# A nanobody interface on an ABM domain-containing protein

A helical glutamate marked this site on the target, an ABM domain-containing protein. In the starting nanobody, tyrosine and leucine side chains from CDR1 and CDR3 gathered around it, while CDR3 also reached across to neighbouring helices and strands. All structures and binding effects described here are computed predictions, not experimental findings.

Target sequence: MKFVQIIDFETERLDEMEQLLEGARQRMEGQEGGPTHRILLKDRDTPGRYLAVIEFESFEEAMRNNERPETSQMAEQLGALCTRAPRFVNCDLVDSRELK

Starting nanobody: DVQLVESGGGLVQAGGSLRLSCAASGFTFSDAYMYWGRQAPGKGREWVSGIYRGTDDTAYASSVKGRFTISRDNAKNTLYLQMNNLKPEDTALYYCAKLTLYRSGGLIQTFDMYWGQGTQVTVSS

Folding the sequences together gives this model.
């Protein structure tokens, strides 16, 4: 069963966060495991609030990814760009469909 | 209680240098990711430089790279920022911060984040 981590965060520096995420993606290019899909959402009603929806092939893959030292360093850099501590929601993917 | 107390700010002419210090207490200093941020009037907070736990690897914002140097003394629980070749654009309230990751079941669950009150740096032309 696929696993999804939702990260609720606030930042004034989204452009810098995106630069960090692109660097991490490039380092992981061609390697096995890690996130398979990401959706980034901006809250229309709360300025500076975003939701990242990060998909993994399984919970075990997500755990393996989160335990990598590089992931810890990335999380620290991303956290330093946040105006508050991010909130995490850990989910199993129940259904995903193309509706049109 | 976590305390972060910045010092070393002031008024300096463009091209000058300042060294900021941040005295830390209430946590295991060597286990934390430490960083400097700044906030200019009318602008949002900007990350300036960070120093990773363990290896003490450093990172810098592009606007300060080559001019600023972050360091820390784990024996004195003190974080430093050496600022050289200062520009009027560097004028801001500078604050130090700590960040510690917490995990449950192998997944990052939250960050323990604290900020100091800051020290003012003003660079005149």

Numbering is sequential along each chain and follows no antibody scheme. Each round was built on, and compared with, the best design so far, called the reference.

## CDR1 against the helical glutamate

Round 1 paired Y33R with G105V, and predicted affinity fell below that of the reference. Binder Tyr33 had rested against target Glu76, while binder Gly105 only grazed target Phe59 and Met63. Arginine might seem a natural partner for glutamate, but neither new residue could be placed reliably, and the loss could not be assigned to either.

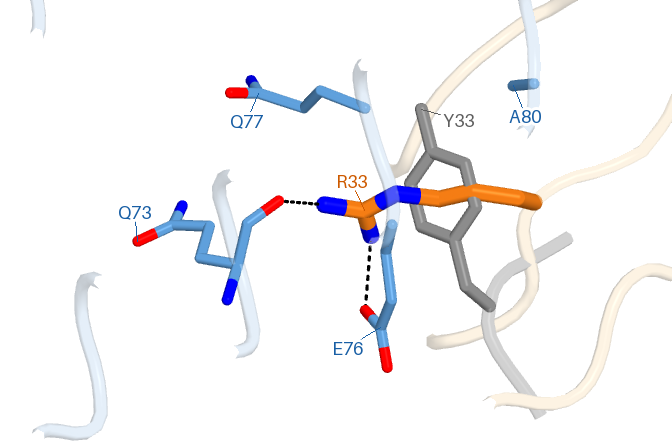
Y33R near target Gln73, Glu76, Gln77 and Ala80, with the old side chain in gray, the new one in orange and target residues in blue. Only one of the repeated predictions is pictured each time, with dashes for its possible hydrogen bonds; some don't hold up in repeat predictions, and the text doesn't count them.

Carrying Y33N alone in round 2, the binder was predicted to bind less readily. The asparagine's position was uncertain, though a small amide would plausibly cover target Glu76 less well than an aromatic ring. The starting design remained the reference.

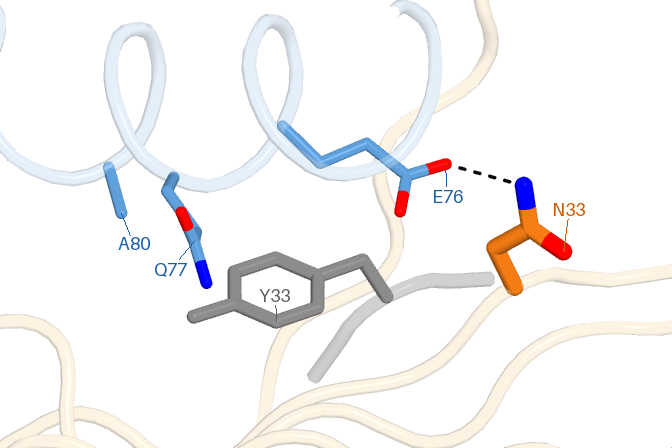
Y33N beside target Glu76, Gln77 and Ala80.

## CDR3 along the helix

Round 3 tried L101I, which greatly improved predicted binding and became the reference. Binder Leu101 had lain against target Ser72, Ala75 and Glu76; isoleucine kept Ser72 and Glu76 but gave up Ala75. Its branching near the backbone may have suited the loop better, but the contacts alone did not explain the gain.

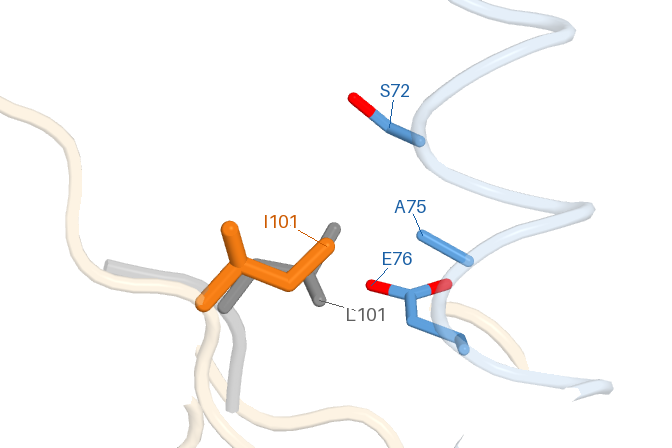
L101I with target Ser72, Ala75 and Glu76.

Under L99Y in round 4, modelled binding was far worse, and leucine stayed. Binder Leu99 had fitted against target Glu76 and Gly79, whereas the tyrosine had no dependable placement. Glycine lets a partner approach the helix backbone closely, so there may have been too little room for a long, rigid ring.

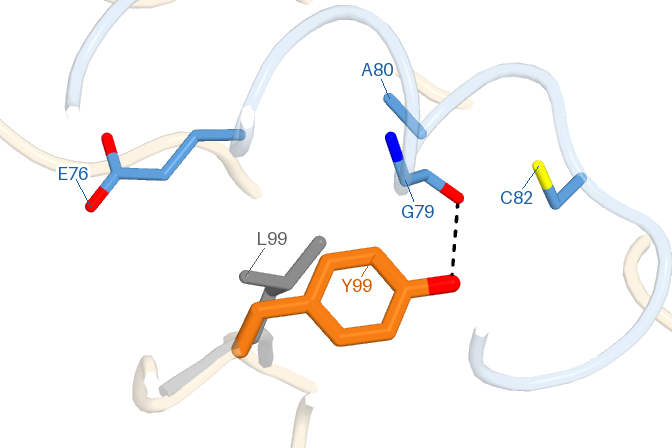
L99Y near target Glu76, Gly79, Ala80 and Cys82.

## The aromatic side chains of the binding face

Incorporating Y52W and D57I in round 5 left predicted affinity about the same, and neither was kept. In the reference, binder Tyr52 lay across target Gln73, Glu76 and Gln77 and hydrogen-bonded to Gln77. Tryptophan still covered the glutamines but bonded to Glu76 instead. Binder position 57 only brushed target Gln73, whether as aspartate or isoleucine.

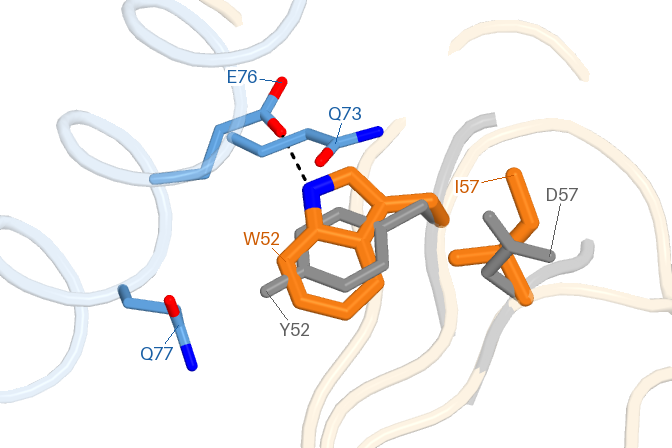
Y52W and D57I facing target Gln73, Glu76 and Gln77.

After Y35V and T110N in round 6, the binder showed a large loss in computed affinity, and both were set aside. Binder Tyr35 had covered target Ala80, while binder Thr110 made only glancing contact with target Pro86 and Phe88. Valine may have been too short to reach Ala80, but neither replacement was reliably placed or tested alone.

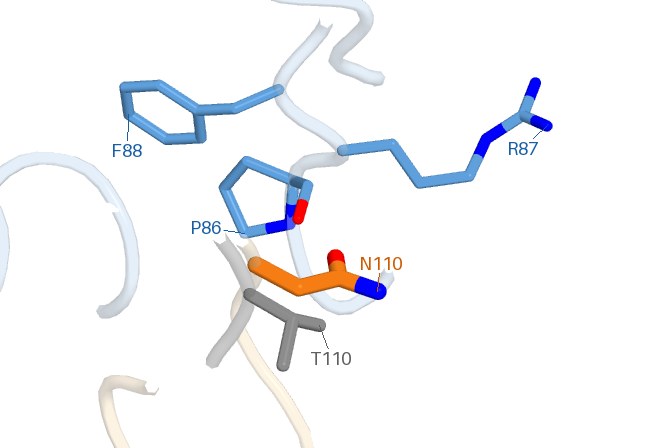
T110N alongside target Pro86, Arg87 and Phe88.

The result for F111R in round 7 was sharply diminished predicted affinity, so the reference stood. Binder Phe111 had occupied a nonpolar patch formed by target Ala75, Gly79, Pro86 and Phe88. The arginine had no trustworthy position; such a patch would probably offer little to compensate for burying a charge.

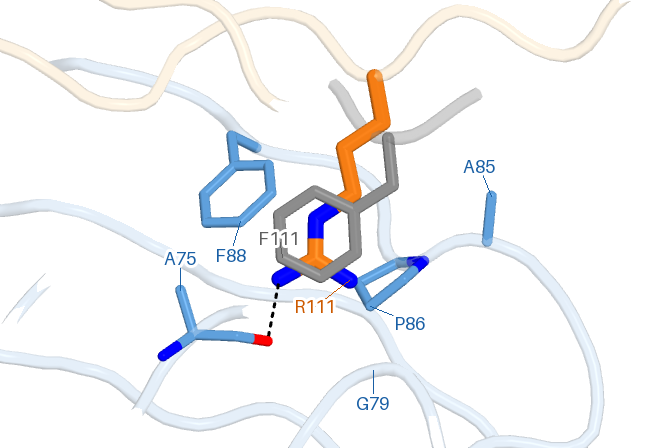
F111R amid target Ala75, Gly79, Ala85, Pro86 and Phe88.

## CDR2 and the polar side of the helix

With Y52H and D57S in round 8, the binder was expected to bind more readily, and both entered the reference. Binder His52 stayed against target Gln73 and Gln77 and exchanged the tyrosine's hydrogen bond to Gln77 for one to Glu76. Binder Asp57 had skimmed target Gln73, and serine made no lasting contact at this stage.

Tryptophan had also bonded to Glu76 without a net gain, so that bond was not an obvious explanation. Removing a negative charge near an acidic helix may have helped, but the two effects were not separated.

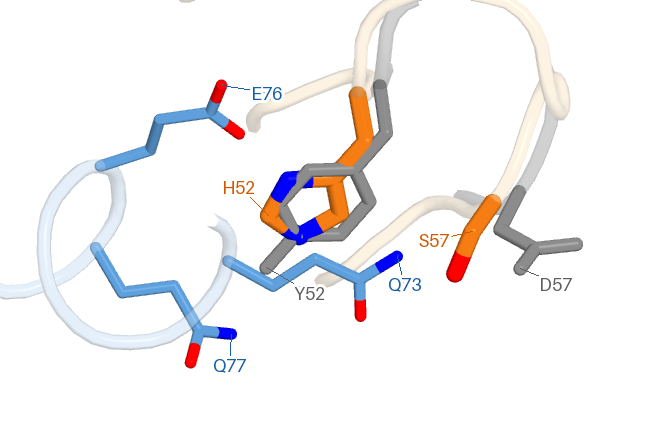
Y52H and D57S opposite target Gln73, Glu76 and Gln77.

Round 9 examined H52F, which left predicted binding essentially alone, and histidine was retained. Phenylalanine lost the hydrogen bond to target Glu76 but lay against that residue as well as Gln73 and Gln77. This suggested that a ring covering the helix could serve without a polar bond.

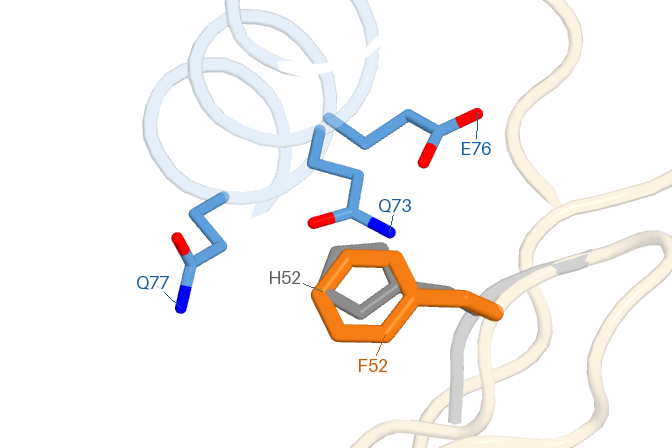
H52F with target Gln73, Glu76 and Gln77.

Under R53A in round 10, computed binding was better, and the replacement was carried forward. Binder residue 53 was only marginally in touch with target Glu76 before and after, so its contacts did not account for the gain. One possibility was that shedding a long side chain with no steady partner let CDR2 settle more favourably.

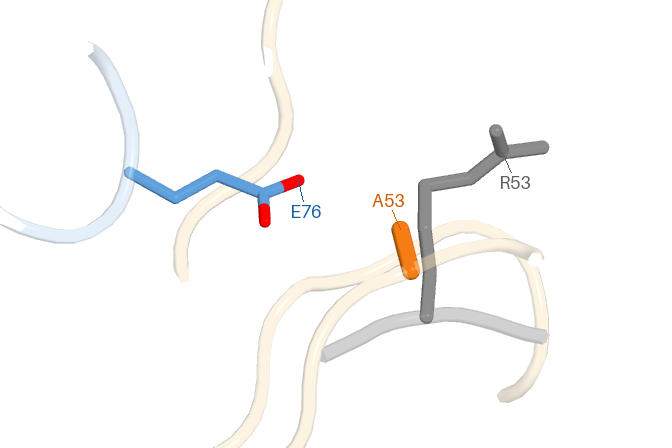
R53A near target Glu76.

## Across the helix and the adjoining strand

Incorporating Y33H and Q109V in round 11 greatly reduced predicted affinity, and neither was adopted. Unlike the tyrosine seated on target Glu76, binder His33 only grazed Glu76 and Ser72. Binder Gln109 had scarcely reached target Phe88 and Asn90, whereas Val109 formed a hydrogen bond between its backbone and that of Phe88.

The nanobody also shifted on the target. Its Tyr35 moved from target Ala80 to Glu76, its Trp47 engaged Glu76, and its His52 lost both the Gln73 contact and the Glu76 bond. The new contacts apparently did not offset this disruption, which either replacement could have caused.

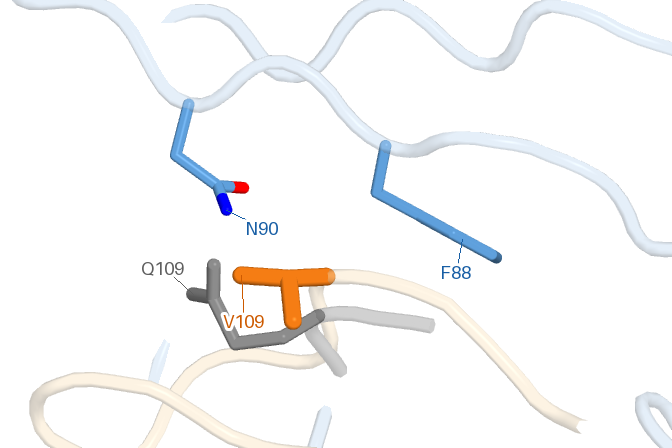
Q109V beside target Phe88 and Asn90.

After F111R was repeated on the updated reference in round 12, the binder again showed a large predicted loss. Arginine made no sustained contact with the target, abandoning the patch that phenylalanine had covered. Binder Ile108 also left target Phe88, and binder Ile101 left target Ser72. Fresh contacts, including binder Gln109 against target Phe88, seemed a poor substitute, and phenylalanine stayed.

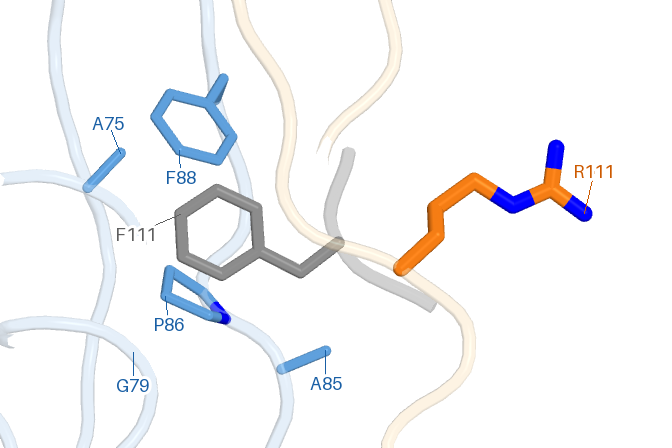
F111R shown with target Ala75, Gly79, Ala85, Pro86 and Phe88.

For H52F with F111I in round 13, predicted affinity was roughly retained, and the reference was unchanged. Binder Phe52 behaved as in round 9, while binder Ile111 held target Pro86 and Phe88 but released Ala75 and Gly79. Among other adjustments, binder Met113 reached target Gly79, the backbone of binder Ile108 bonded to target Asn90, and binder Thr55 and Ser57 lost hydrogen bonds to target Gln73. Set beside the arginine results, this suggested that position 111 depended more on hydrophobic character than on a ring.

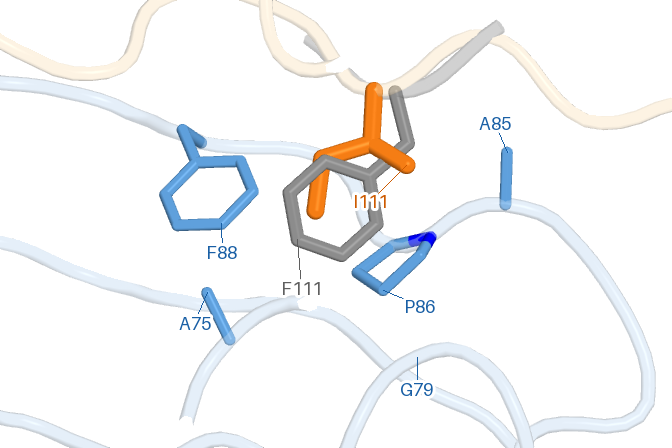
F111I among target Ala75, Gly79, Ala85, Pro86 and Phe88.

## The helix face and the loop beyond it

Bearing S57N in round 14, the binder was predicted to bind much as before, and serine was kept. In this reference, binder Ser57 hydrogen-bonded to target Gln73, which asparagine merely brushed. Binder Leu107 also lost contact with target Asn66. Neither interaction appeared decisive.

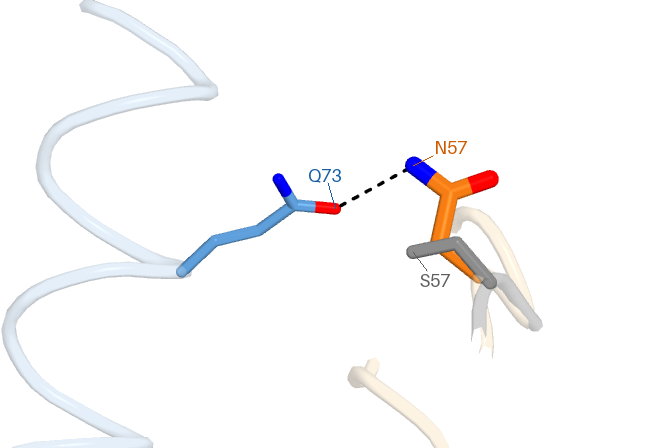
S57N next to target Gln73.

Round 15 introduced M113G, which worsened modelled binding severely and was dropped. Binder Met113 had leaned on Ala85 in a target loop, and glycine maintained no contact. Lost nonpolar packing and a more flexible CDR3 base could both have contributed.

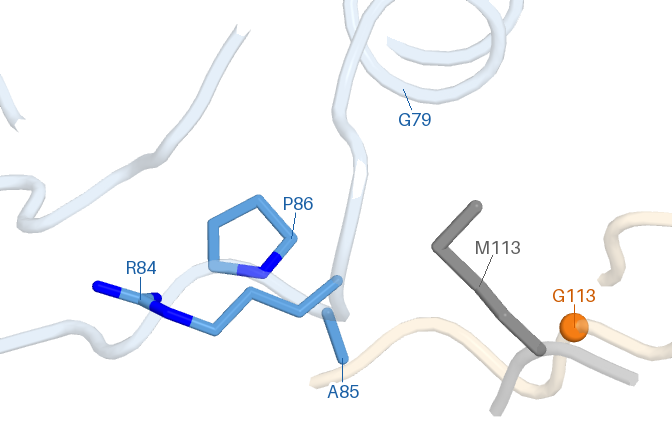
M113G near target Gly79, Arg84, Ala85 and Pro86.

Under Y33A in round 16, predicted binding was much worse, so tyrosine remained. Alanine still contacted target Glu76, but binder Thr55 and Ser57 lost their hydrogen bonds to target Gln73. Added contacts from binder Trp47 to target Ala80 and binder Met113 to target Arg84 did not make up the difference. The tyrosine may have both covered the glutamate and supported CDR2, consistent with the losses in every variant that replaced it.

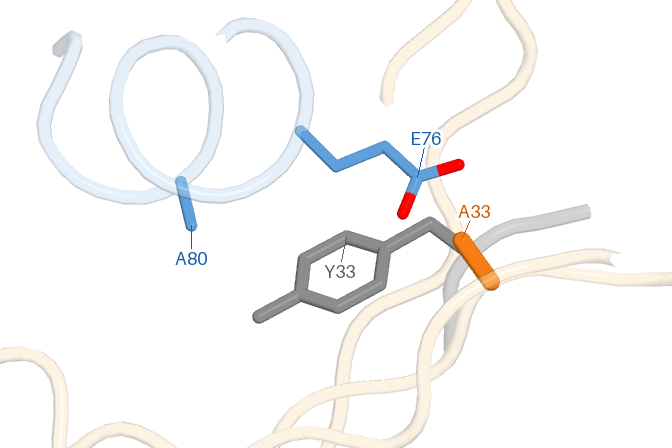
Y33A with target Glu76 and Ala80.

Incorporating M113D in round 17 cut predicted affinity steeply. Aspartate gave up the methionine's contact with target Ala85 and only just reached target Gly79. Together with the glycine result, this pointed to a need for nonpolar reach at binder position 113.

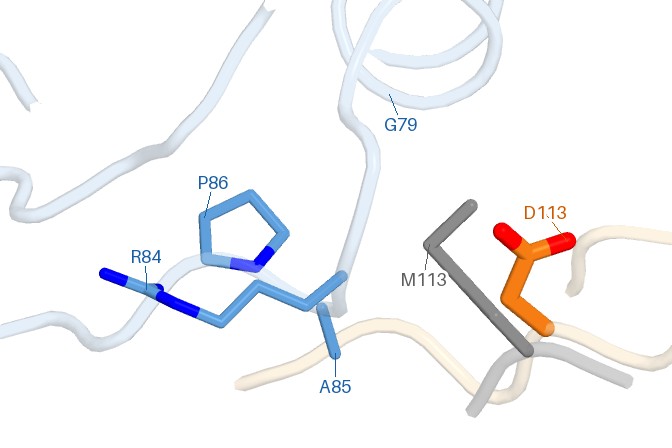
M113D beside target Gly79, Arg84, Ala85 and Pro86.

## The interface as a whole

The best design was the reference established in round 10, carrying Y52H, R53A, D57S and L101I. Its predicted binding was far better than that of the start, and its interface was modelled with confidence.

Final nanobody: DVQLVESGGGLVQAGGSLRLSCAASGFTFSDAYMYWGRQAPGKGREWVSGIHAGTDSTAYASSVKGRFTISRDNAKNTLYLQMNNLKPEDTALYYCAKLTIYRSGGLIQTFDMYWGQGTQVTVSS

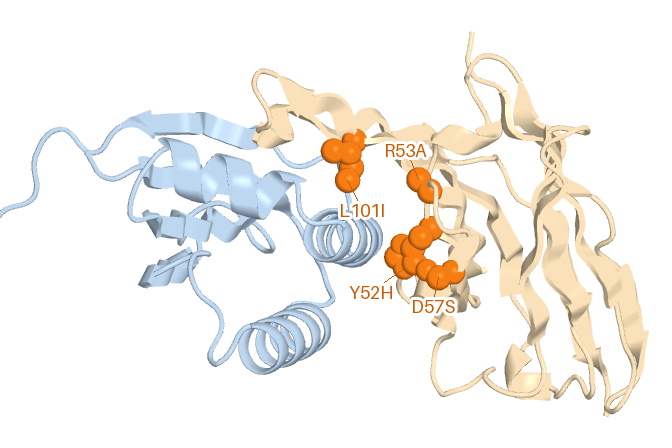
The whole final complex, with the target in pale blue, the binder in pale orange and side chains differing from the start as orange spheres.

The predictions favoured a binder that surrounded target Glu76 with rings and aliphatic side chains: tyrosine at 33, leucine at 99 and isoleucine at 101. Toward the target's loop and strand, they favoured hydrophobic residues, with methionine at binder position 113 and phenylalanine at 111, where isoleucine was tolerated alongside H52F. In CDR2, several different rings served at 52, alanine was preferred to arginine at 53, and serine and asparagine performed alike at 57.

Binder Tyr35 on target Ala80 also looked worth preserving, though it was replaced only as part of a pair. Binder Arg103, Leu107 and Ile108 engaged the region around target Asn66, with Leu107 reaching target Phe3, Phe59 and Met63, but none was varied.

The predictions argued against replacing binder Tyr33, putting a bulky ring at 99, introducing charge at 111 or 113, or removing the side chain at 113. Overall, they favoured well-fitted packing over additional charge, even beside the target's glutamate.